Tuning a nanobody against a DUF7673 domain

The target is a DUF7673 domain-containing protein from Pseudomonadota, and the sequence here may be just one domain of it. The site is mostly loops, with a few helical residues alongside.

Target: MATRAREREQRLQRLPEIRLEGEAALRRLLPIAQRDTGQSGVIARFLLNMYNGDRFPFDLTDLRRLDYDVFDDCMAVLKMDFQPEKEVHRYFQNGGAIWEQLAQDWNFKDFGNQGWR

Starting nanobody: QVQLQESGGGLVQAGGSLRLSCAGSGRTFPVYQNAWFRQAPGKEREFVSSIYVNDGHTVYRDSVKGRFTIARDNAANAVYLQMNSLKPEDTAVYYCAAKDAYTRRPYWGQGTQVTVSS

Computed backbone of the complex, before any changes:
Amino acid sequence: MATRAREREQRLQRLPEIRLEGEAALRRLLPIAQRDTGQSGVIARFLLNMYNGDRFPFDLTDLRRLDYDVFDDCMAVLKMDFQPEKEVHRYFQNGGAIWEQLAQDWNFKDFGNQGWR
Amino acid sequence: QVQLQESGGGLVQAGGSLRLSCAGSGRTFPVYQNAWFRQAPGKEREFVSSIYVNDGHTVYRDSVKGRFTIARDNAANAVYLQMNSLKPEDTAVYYCAAKDAYTRRPYWGQGTQVTVSS
Repeated sequence: MATRAREREQRLQRLPEIRLEGEAALRRLLPIAQRDTGQSGVIARFLLNMYNGDRFPFDLTDLRRLDYDVFDDCMAVLKMDFQPEKEVHRYFQNGGAIWEQLAQDWNFKDFGNQGWR
Repeated sequence: QVQLQESGGGLVQAGGSLRLSCAGSGRTFPVYQNAWFRQAPGKEREFVSSIYVNDGHTVYRDSVKGRFTIARDNAANAVYLQMNSLKPEDTAVYYCAAKDAYTRRPYWGQGTQVTVSS
């Protein structure tokens, strides 16, 4: 029977593969988000949520609309981002500009800068 | 707990510049977003500018766009407001604020007075 300490160590040993798999998934997802309107819109909002969830909220039930392989790629990105080395956009040269252009191309409303009271 | 402290306020003539700084004391926390607010006598506290730590995205009140610049030094865990082309209507107490990355609850500084004379 695994202990909490053993579970943590097993997770740490898997981190390099999780990160490699997550980066590869991220590199597959971005081009899809930049293209068509159907599944692409869900992927674009997912990637923008990972970038700044305050500005770009995401309805998790929209993941049900994805093909199996695209869904698995989203899960791989989430696994990587659970213990991040860097933000998702920093895996790309000029990633900030790429994500801001993605937001403009989809015309997603920016919900940020609220709740200061 | 966390205490934010502004500095750099003062009296300046219209058209002049000031640079405000904000630093934390006590127990620090990961910051999600920094902001500057201001409050003139008899008015409600109003938003001036903010910056997200993770994507560097900035937001400005329309009346200060092009004149004010918010910047963050991640190594120093400090935030700045460069105020150029100051106008008498910019006269206010300026407050620094920070949102905790975990709780998203804002923490506020005590404020620094900025007075712009005509």

Every structure here is a computed model, and every verdict on binding is calculated rather than measured. Numbering runs sequentially along each chain, not by an antibody scheme. Mutations are always in the binder, and each round is built on and compared with the best design so far.

Round 1. Ala35→Tyr/His57→Asn. Ala35 in CDR1 rests against the target's Trp116, and His57 in CDR2 against its Arg55. The change is predicted to hurt binding badly. The variant can't be placed reliably, so there are no new contacts to read. Tyrosine may crowd the tryptophan, while asparagine offers the arginine less surface than a ring does.

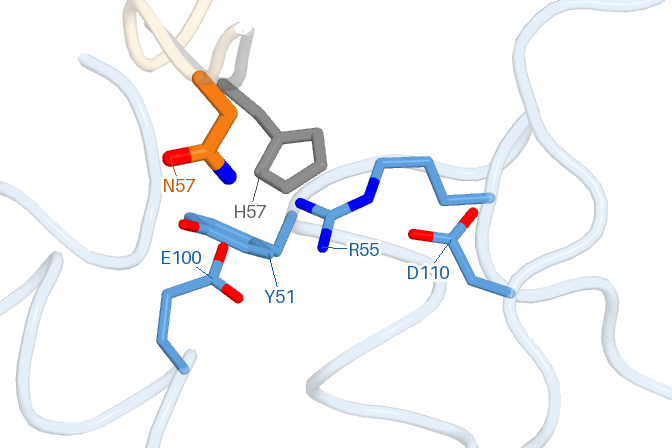
His57→Asn near target Tyr51, Arg55, Glu100 and Asp110, overlaid on the earlier pose, with the old side chain gray, the new one orange and the target blue. Only one of the repeated predictions is pictured each time, with dashes for its possible hydrogen bonds; the text goes by what most predictions agree on, which may be fewer bonds.

Round 2. Tyr32→Asn/Gln33→Leu, both in CDR1. Tyr32 hydrogen-bonds to target Asn52 and to the backbone of target Asp54, which it also leans on. Gln33 hydrogen-bonds to target Asn113 and touches Trp116. Predicted effect on affinity: strongly detrimental, with no dependable binding mode. Leucine's side chain can't hydrogen-bond, and asparagine probably lacks tyrosine's reach.

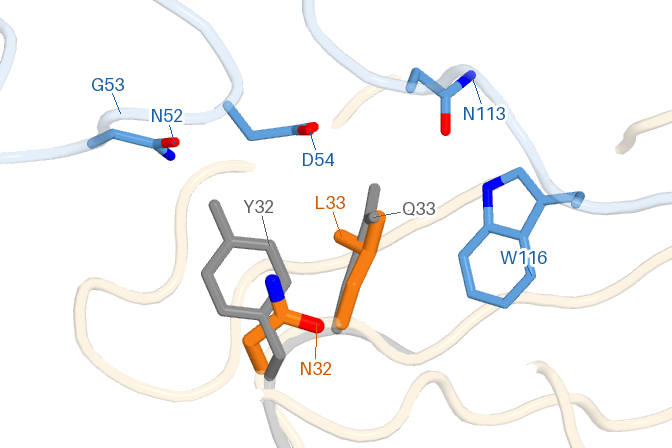
Tyr32→Asn/Gln33→Leu overlaid on the earlier pose, beside target Asn52, Asp54, Asn113 and Trp116.

Round 3. Asn34→Phe/Tyr52→Glu. Asn34 in CDR1 only grazes the target's Trp116. Tyr52 in CDR2 lies against target Asn52, Asp54 and Arg55, hydrogen-bonding to Asp54 and the Asn113 backbone. The thing to know about this pair is that it is expected to weaken the interaction greatly. The pose becomes uncertain. I suspect the loss of the well-connected ring, made worse by putting an acid near Asp54, though Phe34 could contribute.

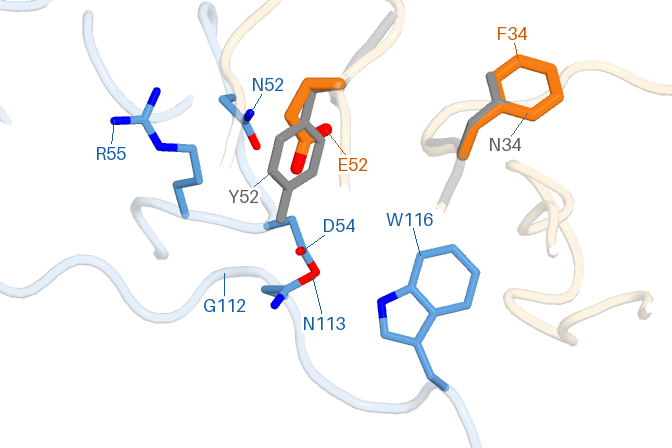
Asn34→Phe/Tyr52→Glu on the earlier pose, with target Asn52, Asp54, Arg55, Asn113 and Trp116.

Round 4. Lys99→Arg/Arg104→Lys, both in CDR3. Lys99 hydrogen-bonds to the target's Gln114 backbone and lies along Trp116, while Arg104 just brushes target Asp54. The change is predicted to help binding, and both mutations carry forward. Arg99 trades the backbone bond for a salt bridge to Asp54 and sits against Gly115 and Trp116. Lys104 makes no lasting contact. Binder Tyr32 also gains a hydrogen bond to Asp54, and Gln33 one to Trp116. Arginine's longer reach and flat, charged tip plausibly let it serve both the acid and the tryptophan, although it isn't tested alone.

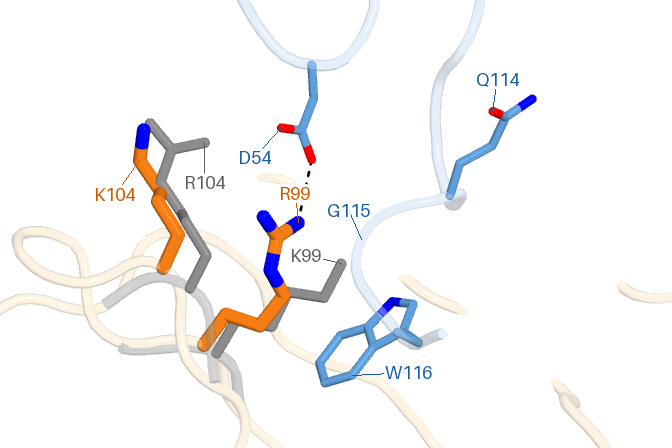
Lys99→Arg/Arg104→Lys with target Asp54, Gln114, Gly115 and Trp116.

Round 5. Ala35→Gly/Arg99→Tyr. Both old residues touch the target's Trp116, and Arg99 also holds the salt bridge to Asp54. Expected effect on affinity: heavily detrimental. No trustworthy complex emerges. Tyrosine has no charge for the bridge, and glycine removes a methyl group from beside the tryptophan. Taken with round 1, alanine may be about the size that fits at 35.

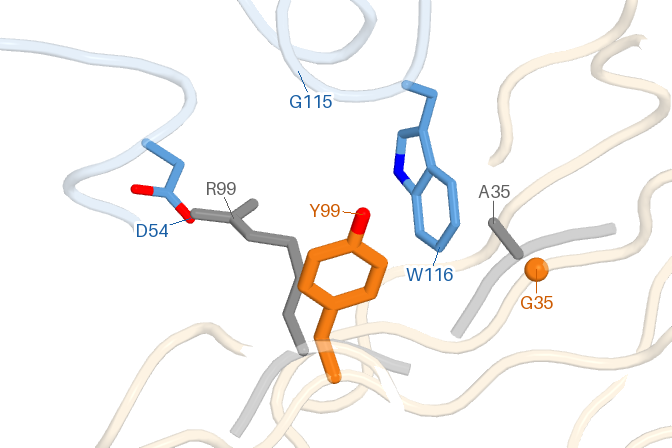
Ala35→Gly/Arg99→Tyr with target Asp54, Gly115 and Trp116.

Round 6. Ala97→Asn/Arg99→Ile. These CDR3 residues both flank the target's Trp116, with Arg99 reaching on to Asp54. The thing to know here is that the modelled interaction gets much weaker, and the binder's placement is unclear. Isoleucine is hydrophobic but can't pair with an acid, and asparagine may be too large and polar for alanine's spot.

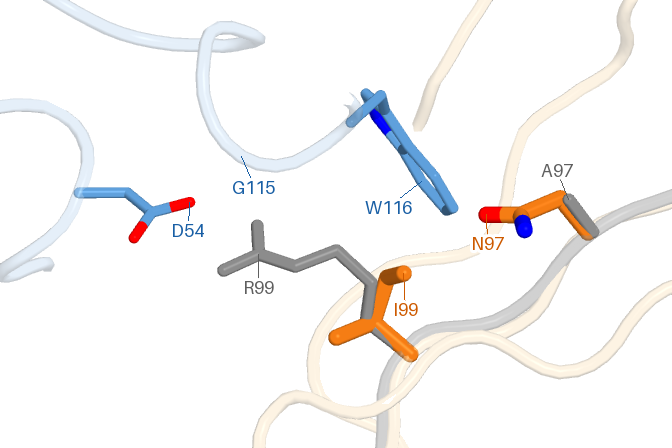
Ala97→Asn/Arg99→Ile superposed on the earlier pose, near target Asp54, Gly115 and Trp116.

Round 7. Ser50→Asp/Ala97→Thr. Ser50 in CDR2 hydrogen-bonds to target Asn113, and Ala97 touches Trp116. The change is computed to hurt binding severely, leaving no credible pose. Aspartate may bury an unpartnered charge where a small hydroxyl fits, and branched threonine may crowd the tryptophan. Either could be enough.

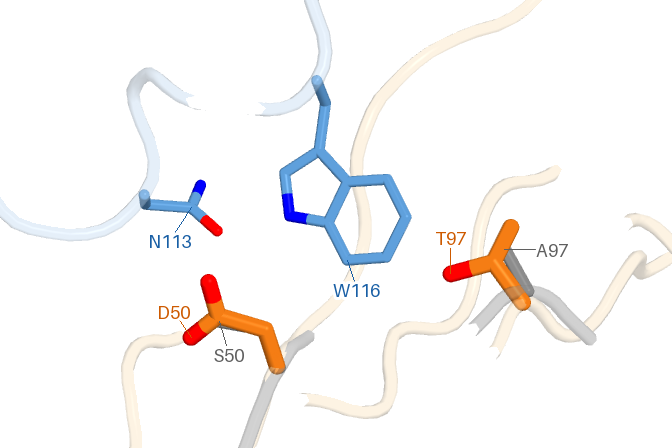
Ser50→Asp/Ala97→Thr on the earlier pose, with target Asn113 and Trp116.

Round 8. Asn54→Met/Val59→Thr, both in CDR2. The binder's Asn54 hydrogen-bonds to the target's Tyr51 backbone and touches Glu87, while Val59 rests on target Asn113. Predicted effect on affinity: beneficial, so both are kept. Met54 stays against Glu87 without the backbone bond, and Thr59 now hydrogen-bonds to Asn113. Binder Tyr32 loses the bond to Asp54 that it gained in round 4. Threonine keeps valine's shape while offering the amide a hydroxyl, and methionine may supply a more adaptable packing surface. The credit can't be divided between them.

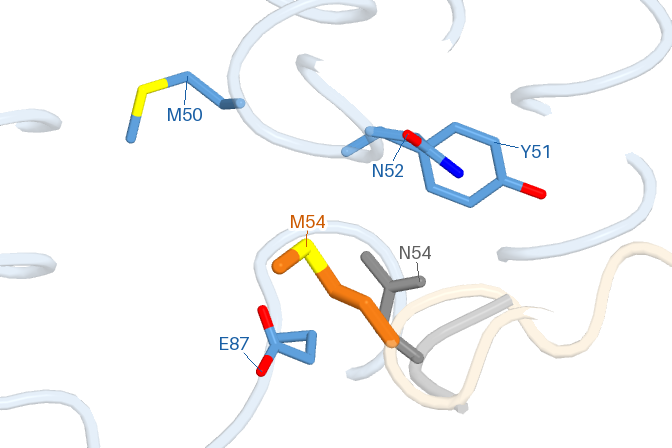
Asn54→Met with target Met50, Tyr51, Asn52 and Glu87.

Round 9. Tyr32→Pro/Arg99→Gly. Both engage the target's Asp54, Tyr32 through packing and a bond to its backbone, Arg99 through the salt bridge. The thing to know about these mutations is that they should, by prediction, weaken the interaction sharply. The model finds no convincing arrangement. Both replacements are probably too short to reach the acid, and both could reshape their loops.

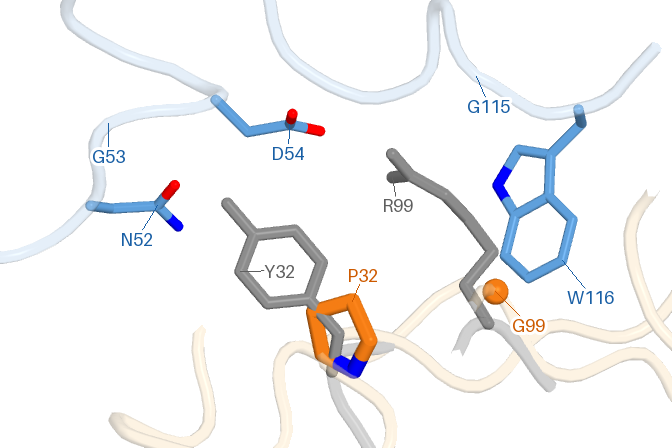
Tyr32→Pro/Arg99→Gly overlaid on the earlier pose, with target Asn52, Asp54, Gly115 and Trp116.

Round 10. Tyr52→Thr/Asp55→Gly. Tyr52 spans target Asn52, Asp54 and Arg55. The binder's Asp55, also in CDR2, touches target Tyr51, hydrogen-bonds to Asn52 and salt-bridges to Arg55, though it sits near the like-charged Glu100. The change is predicted to hurt binding a great deal, and the pose is unreliable. Any relief from repulsion by Glu100 is apparently outweighed by losing the ring and the carboxylate.

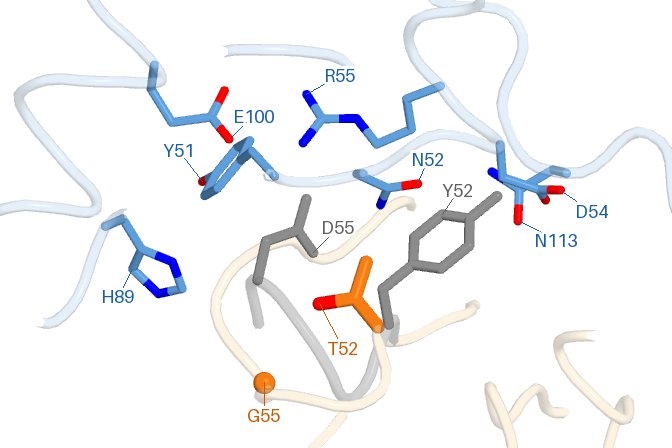
Tyr52→Thr/Asp55→Gly on the earlier pose, among target Tyr51, Asn52, Asp54, Arg55 and Glu100.

Round 11. Tyr52→Glu/Thr59→Ser. Both old residues hydrogen-bond to the target's Asn113, Tyr52 to its backbone, and the tyrosine also covers Asn52, Asp54 and Arg55. Computed effect on affinity: very detrimental, without a well-defined complex. Serine keeps a hydroxyl, so Glu52, shared with round 3, is the likelier cause.

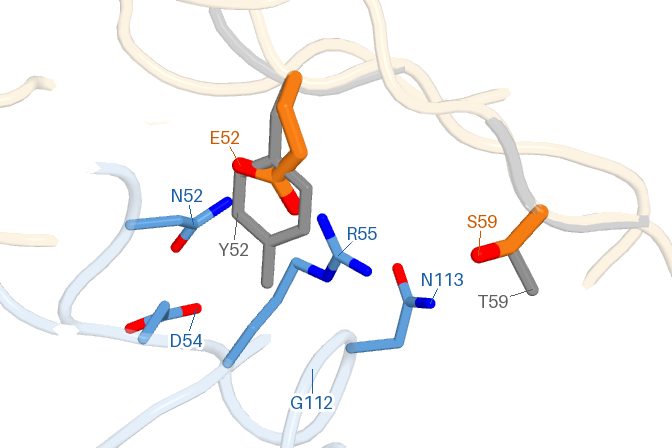
Tyr52→Glu/Thr59→Ser superposed on the earlier pose, with target Asn52, Asp54, Arg55 and Asn113.

Round 12. Ser50→Asn/Asp55→Phe. Ser50 bonds to target Asn113, and Asp55 to target Asn52 and Arg55. The thing to know is that this pair greatly weakens the predicted interaction. Where the variant would sit is unresolved. Phenylalanine can make neither of aspartate's polar links, and asparagine, like aspartate in round 7, may be too bulky at 50.

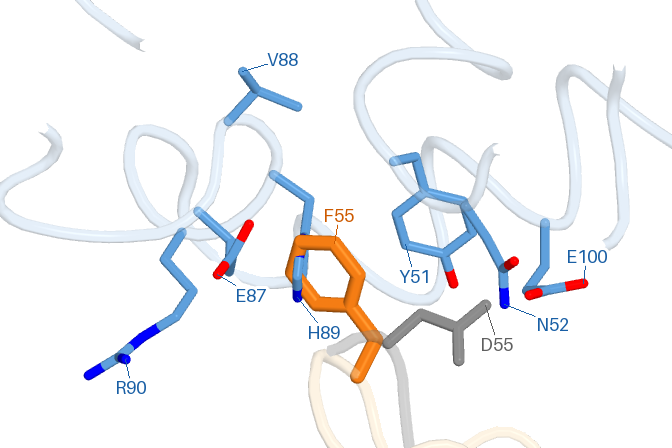
Asp55→Phe on the earlier pose, near target Tyr51, Asn52, Glu87, His89 and Glu100.

Round 13. Val53→Ser/Ala101→Ser, in CDR2 and CDR3 respectively. Neither old residue keeps up a contact with the target. The change is predicted to help binding, and both serines carry forward. They make no stable contact either, but binder Tyr32 regains its hydrogen bond to target Asp54, and Met54 now also touches target Asn52. The loops may settle a little differently, but direct contacts don't explain this result.

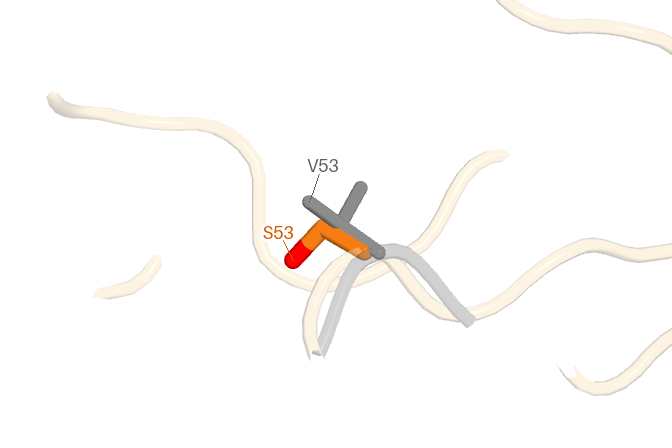
Val53→Ser, with no target residue close enough to draw.

Round 14. Tyr52→Lys/Pro106→Trp. Tyr52 sits over target Asn52, Asp54 and Arg55, and Pro106 in CDR3 borders target Trp116. Expected effect on affinity: strongly detrimental, with no reliable docking. Lysine might pair with Asp54, but it would also be near Arg55. Acidic, basic and small polar replacements at 52 have all been in much poorer designs, suggesting that the ring itself matters. Tryptophan may also overfill proline's space.

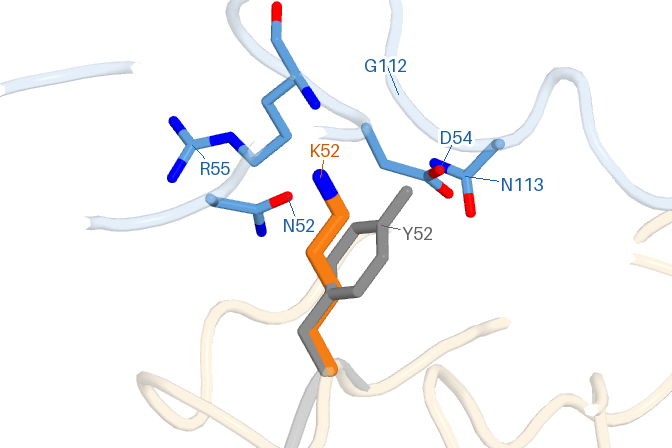
Tyr52→Lys overlaid on the earlier pose, with target Asn52, Asp54, Arg55 and Asn113.

Round 15. Asp55→Tyr/Arg99→Gly. Asp55 salt-bridges to the target's Arg55, and Arg99 to the target's Asp54. The thing to know about this combination is that the modelled interaction becomes far weaker. No pose can be trusted. Neither replacement is charged, so losing the complementary pairing with those neighboring target residues is the likely reason.

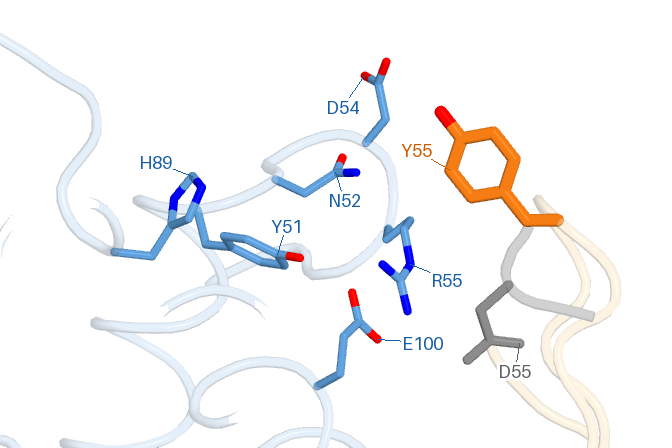
Asp55→Tyr with target Tyr51, Asn52, Asp54, Arg55, His89 and Glu100.

Round 16. Met54→Asn/Arg99→Lys, restoring two starting residues. Met54 touches target Asn52 and Glu87, while Arg99 bridges to Asp54 and lies against Gly115 and Trp116. The change is predicted to hurt binding substantially. Binder Asn54 recovers its bond to the target's Tyr51 backbone. Lys99 again bonds to the Gln114 backbone and touches Trp116, but forms no salt bridge. This suggests that Met54, Arg99 or both account for real gains in the model, and that positive charge alone may not suffice at 99.

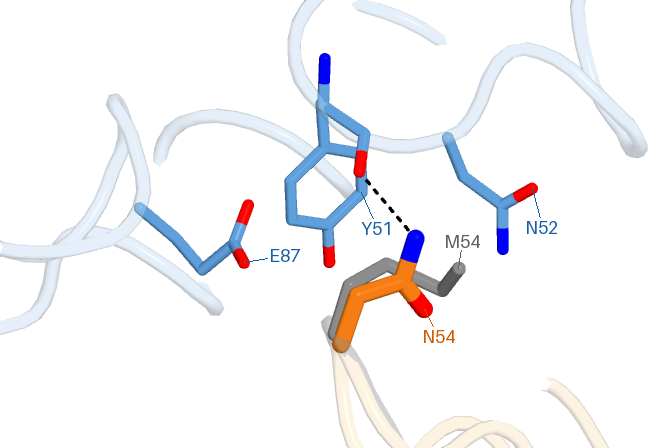
Met54→Asn with target Tyr51, Asn52 and Glu87.

The best design overall comes from round 13 and carries Val53→Ser/Asn54→Met/Val59→Thr/Lys99→Arg/Ala101→Ser/Arg104→Lys. It is predicted to bind far better than the start, with a confidently modelled interface.

Final nanobody: QVQLQESGGGLVQAGGSLRLSCAGSGRTFPVYQNAWFRQAPGKEREFVSSIYSMDGHTTYRDSVKGRFTIARDNAANAVYLQMNSLKPEDTAVYYCAARDSYTKRPYWGQGTQVTVSS

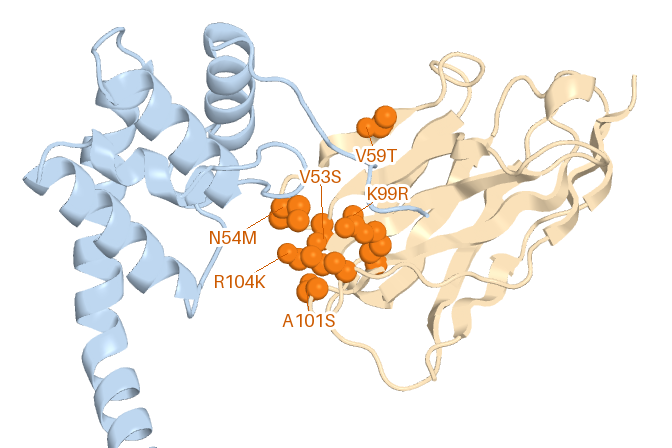
The whole final complex, target pale blue and binder pale orange, with side chains that differ from the start as orange spheres.

So what does this target want? Mutations came in pairs, so single-position preferences are inferences. The predictions favor a snug pocket for target Trp116, lined by binder Gln33, Ala35, Phe37, Ala97, Arg99, Pro106 and Trp108, with 35 and 97 staying alanine. For target Asn113, they favor neutral hydrogen-bonding partners, namely Gln33, Ser50 and Thr59, with Phe47 alongside.

Across target Asn52, Asp54 and Arg55, they favor tyrosines at binder 32 and 52, His57 against the arginine, and complementary charges: Arg99 for Asp54 and Asp55 for Arg55. Methionine at binder 54 appears to suit the patch by target Glu87. The predictions argue against replacing either tyrosine with a non-aromatic residue, removing either salt bridge, enlarging Ser50, or adding bulk around Trp116.